Mutating a nanobody against ThiS

A histidine on a strand near the N-terminus marks one edge of this site on ThiS, a thiamine biosynthesis protein from Aeromicrobium. Nearby lie a proline, loops rich in small residues and a helix bearing charged side chains. All structures and outcomes described here were computed, and none was measured in an experiment.

Target sequence: MTAGHISIVLDGTPTKVPAGSTLRETIARHIDRELDASSAPIDGGRLGVAVAVDGMVVPRGDWHDHLMVDGAAVDVVTATQGG

Starting nanobody: QVKLEESGGGLVQAGRSLRLSCAASEHLDRLQSMGWFRQAPGKERESVAVINLLIGGTSYADSVKGRFTISRDNAKKTLYLQMNSLKPEDTAVYYCAARSFGSDEYDSWGQGTQVTVSS

Residues are numbered sequentially along each chain, without an antibody numbering scheme. At the start, the binder's CDR3 lay against target H5, P18 and A19, CDR2 reached from A19 to D65 and L67, and CDR1 touched E25. Framework residues covered target A3 and G4. Each candidate was built on the current lead, the best design up to that point, and compared with it.

The first candidate carried Y106H in CDR3. The tyrosine had packed on target G4 and A19 and hydrogen-bonded to the backbone of A19. The candidate ranked worse, and no reliable pose emerged. Histidine is shorter and lacks the hydroxyl, so it probably could not both cover these small residues and reach the backbone.

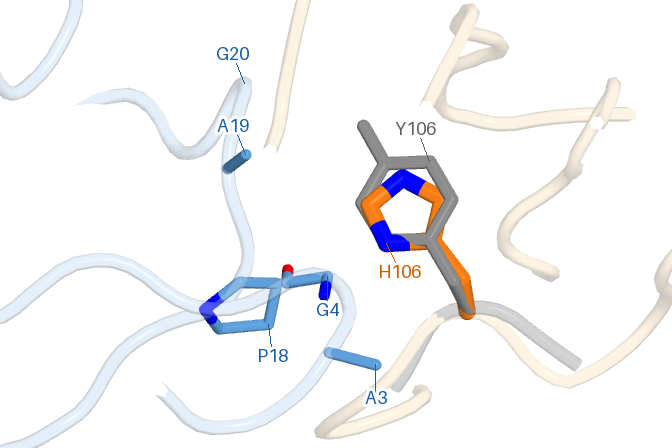
Y106H near target G4, P18, A19 and G20, with the old side chain gray, the new one orange and target residues blue. Here and below, any dashes link polar atoms that lie close in one sampled model; the text goes by what most predictions agree on, which may be fewer bonds.

Next came V50M, T58W and S103N together. Binder V50 had rested on target A19, while T58 only grazed L67 and S103 grazed P18 and R29. Computed binding went down, and the complex could not be modelled with confidence. Crowding by the larger side chains is plausible, but no one mutation could be blamed.

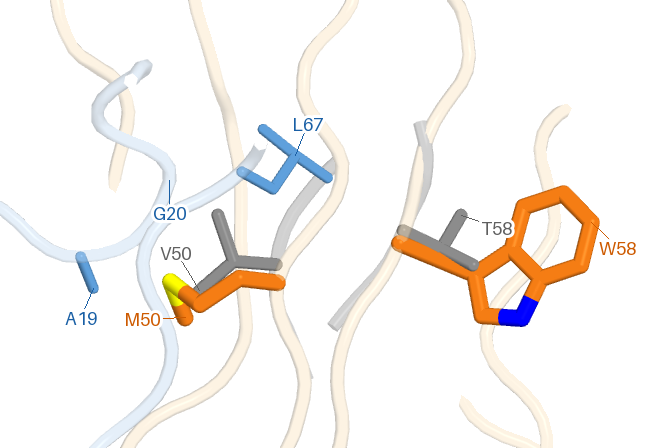
V50M and T58W beside target A19, G20 and L67.

V50G changed the same CDR2 valine alone, removing the side chain that met target A19. This was a poorer predicted binder, with no dependable pose. Glycine likely left a gap against the alanine's methyl group and may have loosened the binder's own strand.

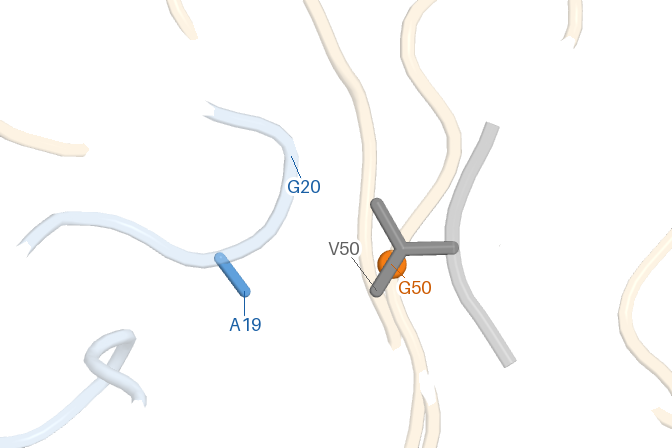
V50G with target A19 and G20.

D104F replaced a CDR3 aspartate whose contact was a hydrogen bond from its backbone to target H5. The mutation was predicted to strengthen binding, and this candidate became the current lead. The backbone bond remained, and the new ring packed on target H5, V17, P18 and R29. Binder E105 switched from packing on H5 to hydrogen-bonding with it, and Y106 gained contact with P18. The phenylalanine apparently covered a largely nonpolar patch that aspartate had left unused.

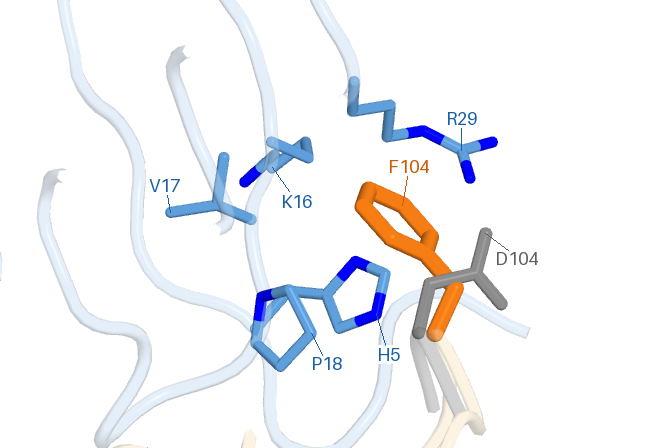
D104F among target H5, K16, V17, P18 and R29.

L54E put an acid in place of a CDR2 leucine that had no consistent contact with the target. The ranking was essentially unchanged, and the mutation was not kept. The glutamate formed a salt bridge with target R24, and binder F104 picked up K16. However, binder F37 lost contact with A19, Y106 with P18, and E105 lost its hydrogen bond to H5. These changes may have cancelled, and an exposed salt bridge often earns little because water already satisfies both charges.

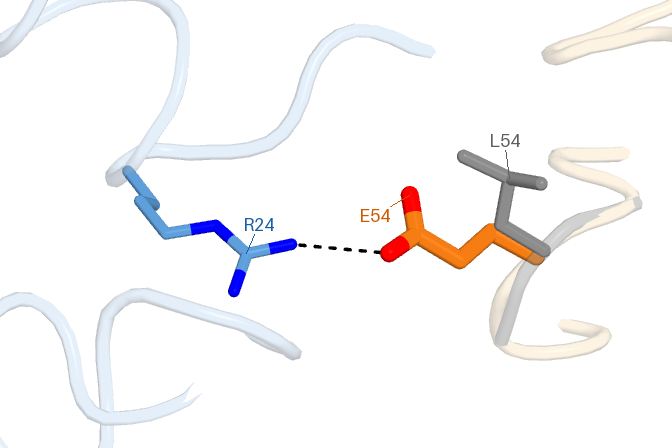
L54E and target R24.

Another candidate combined Q32H, V50Q and F104D. In the current lead, Q32 hydrogen-bonded to target E25, V50 packed on A19 and G20, and F104 covered the patch around P18. It ranked far worse and had no trustworthy pose. Contacts in all three CDRs had been altered at once, so their shares of the loss could not be separated.

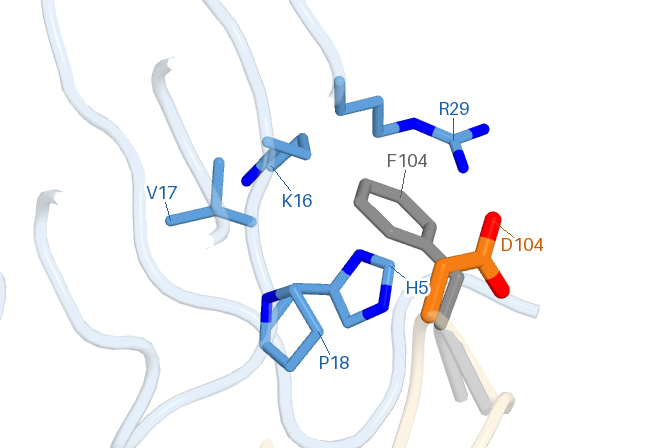
F104D near target H5, V17, P18 and R29, with the variant laid onto the earlier design's pose.

F104D then appeared with L31F and F101L. Binder F104 had lain against target H5, V17, P18 and R29, whereas the other two positions had no steady contact. Computed binding stayed about level, and the current lead was retained. D104 kept the backbone bond to H5 but lost the ring's packing, binder E105 lost its hydrogen bond, and F31 and L101 still made no steady contact. The contacts did not explain the level result. The other mutations may have compensated indirectly, and the phenylalanine was evidently dispensable in this setting.

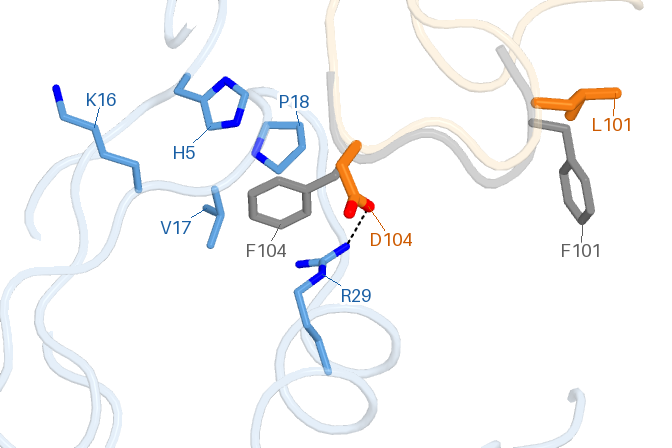
F104D and F101L, shown with target H5, K16, V17, P18 and R29.

R99Q changed the CDR3 arginine that packed on target P18 and formed a salt bridge with E25. It was predicted to weaken binding. The glutamine merely brushed P18 and A19, and binder F104 lost its packing on H5 and V17. Arginine seemed to supply both a charge for E25 and a long side chain that helped seat the rest of the loop.

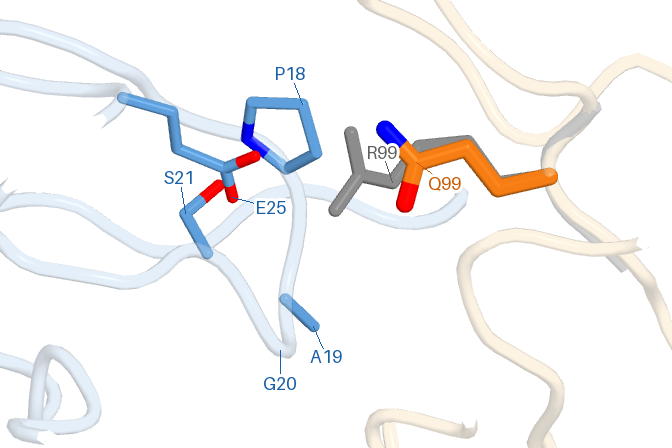
R99Q with target P18, A19, G20, S21 and E25.

The following candidate held I55V, G57T and R99M. Binder I55 had packed on target D65, G57 had hardly reached L67, and R99 had engaged P18 and E25. The result was a far poorer predicted binder, without a confident model of the complex. Methionine cannot form the salt bridge, which fits the R99Q result, though either CDR2 mutation could also have contributed.

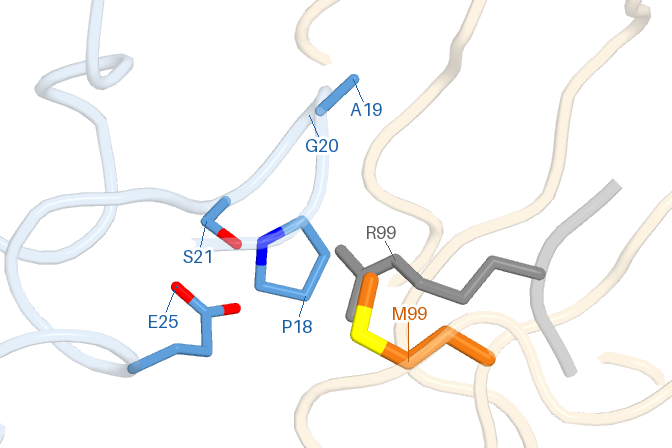
R99M with target P18, A19, G20, S21 and E25.

R30S, G57K and S59T were tried as a set. Binder R30 had no regular target contact, G57 skimmed L67, and S59 skimmed L67 and M68. Computed binding went up, and all three passed into the current lead. K57 packed on target D65 and L67, hydrogen-bonded to the backbone of D65 and made a salt bridge with its side chain. T59 packed on L67, while S30 made no steady contact. Lysine suits an acid beside a leucine, offering a charged tip on a nonpolar stem, but the gain belonged to the set as a whole.

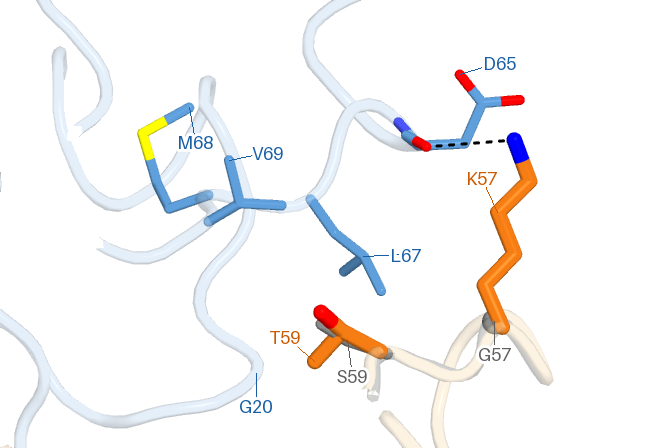
G57K and S59T near target G20, D65, L67, M68 and V69.

K57T then exchanged that lysine, with its hold on target D65 and L67, for a short, branched residue. The candidate ranked far worse, and its pose was uncertain. Losing the charge and reach probably mattered. Since earlier designs had docked with glycine here, threonine's branching may also have suited the loop badly.

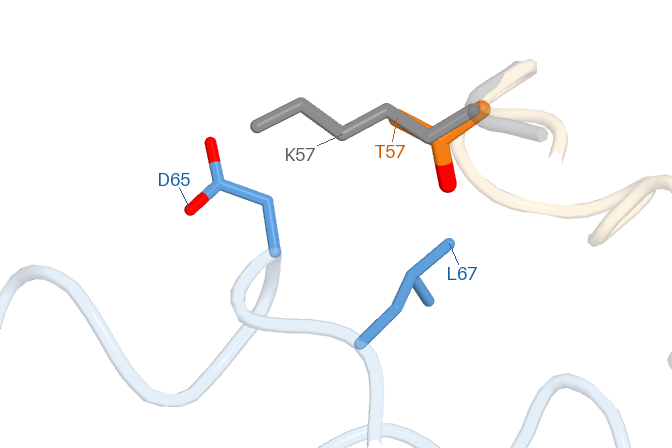
K57T beside target D65 and L67.

N52L, F104M and Y106R made up the next candidate. Binder N52 had hydrogen-bonded to the backbone of target G20 and packed on L67. F104 had covered the patch around P18, and Y106 had packed on G4, P18 and A19 while bonding to the A19 backbone. Computed binding fell sharply, leaving no credible pose. Leucine's side chain cannot hydrogen-bond and both aromatic rings were gone, so several causes were possible.

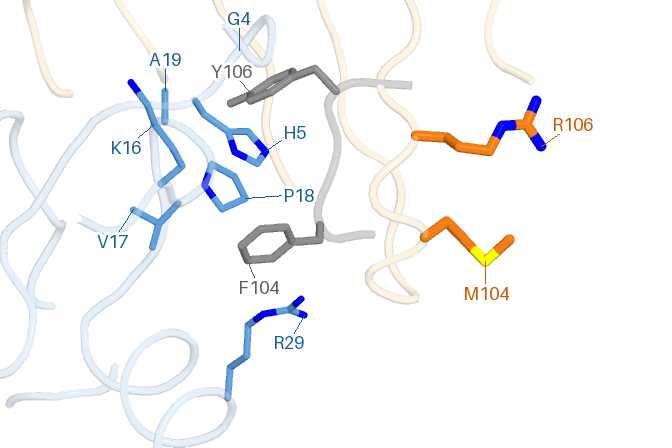
F104M and Y106R near target G4, H5, P18, A19 and R29, with the variant laid onto the earlier design's pose.

K57R swapped one base for another at the binder position touching target D65 and L67. It was predicted to weaken binding greatly. Yet the arginine reproduced the lysine's packing, backbone hydrogen bond and salt bridge. Only the bond from binder E105 to target H5 disappeared, and earlier candidates had lost that without clear cost. The contacts therefore did not account for the drop.

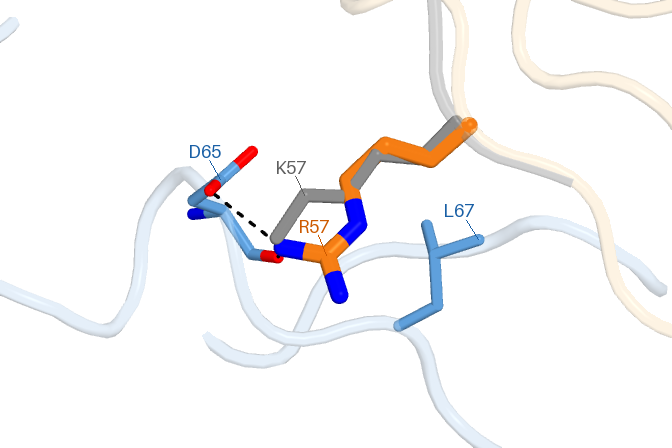
K57R beside target D65 and L67.

Q32K replaced the CDR1 glutamine that hydrogen-bonded to target E25. The candidate was a much poorer predicted binder and could not be placed with confidence. Although lysine might seem a natural partner for glutamate, binder R99 already paired with E25 and target R29 lay on the same helix. Another positive charge may have been hard to accommodate there.

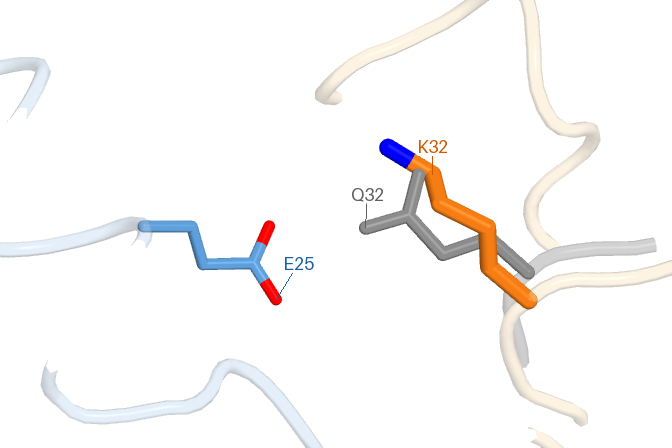
Q32K and target E25.

E105D shortened the CDR3 acid that hydrogen-bonded to target H5. This candidate ranked better and took over as the current lead. The aspartate made the same kind of bond, so the contacts offered no clear reason. A shorter side chain may have given up less freedom in holding the histidine.

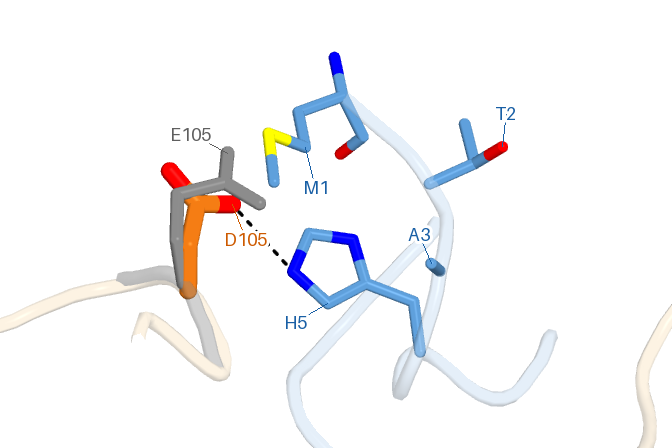
E105D with target M1, T2, A3 and H5.

S33A removed the hydroxyl from a CDR1 serine in slight contact with target A19. Computed binding hardly moved, and the mutation was not adopted. The alanine had no steady contact, and binder Q32 lost its hydrogen bond to E25. That bond thus seemed to contribute little, suggesting that Q32K had suffered more from adding lysine than from losing the bond.

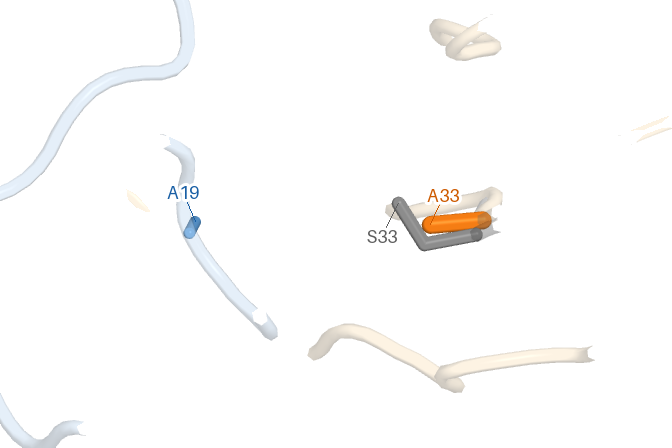
S33A and target A19.

The best design overall carried R30S, G57K, S59T, D104F and E105D. It ranked far better than the starting nanobody, and its interface was predicted with moderate confidence.

Final nanobody: QVKLEESGGGLVQAGRSLRLSCAASEHLDSLQSMGWFRQAPGKERESVAVINLLIGKTTYADSVKGRFTISRDNAKKTLYLQMNSLKPEDTAVYYCAARSFGSFDYDSWGQGTQVTVSS

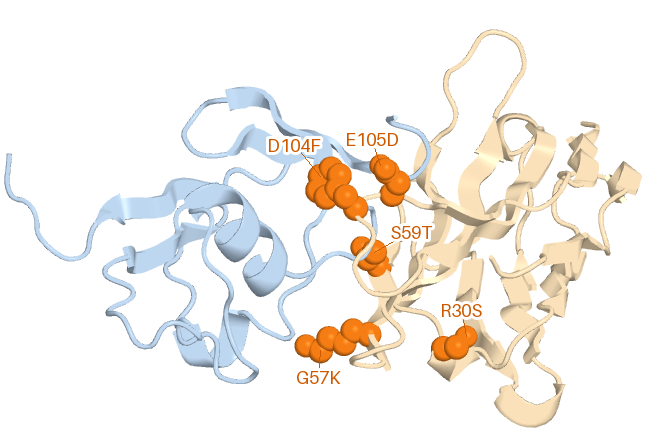
The whole final complex, with the target pale blue, the binder pale orange and side chains that differ from the start as orange spheres.

For this target, the predictions favor nonpolar cover and backbone hydrogen bonds around P18, A19 and G20, flanked by specific charge pairs. On the binder, that means tyrosine at 106 and valine at 50 against target A19, and arginine at 99 spanning P18 and E25. Phenylalanine at 104 suits the patch beside target H5, though it was not always needed, and aspartate at 105 is preferred to glutamate for bonding to that histidine. Target D65 and L67 favor lysine specifically at binder 57, accompanied here by threonine at 59. Binder N52 on the G20 backbone and framework F37 and W109 near G4 complete the modelled interface, but were never tested singly.

The predictions argue against histidine at binder 106, glycine at 50, an uncharged residue at 99, threonine or arginine at 57, and lysine at 32. An added salt bridge to target R24 brought no computed gain, and even a conservative swap that preserved its contacts could rank far worse.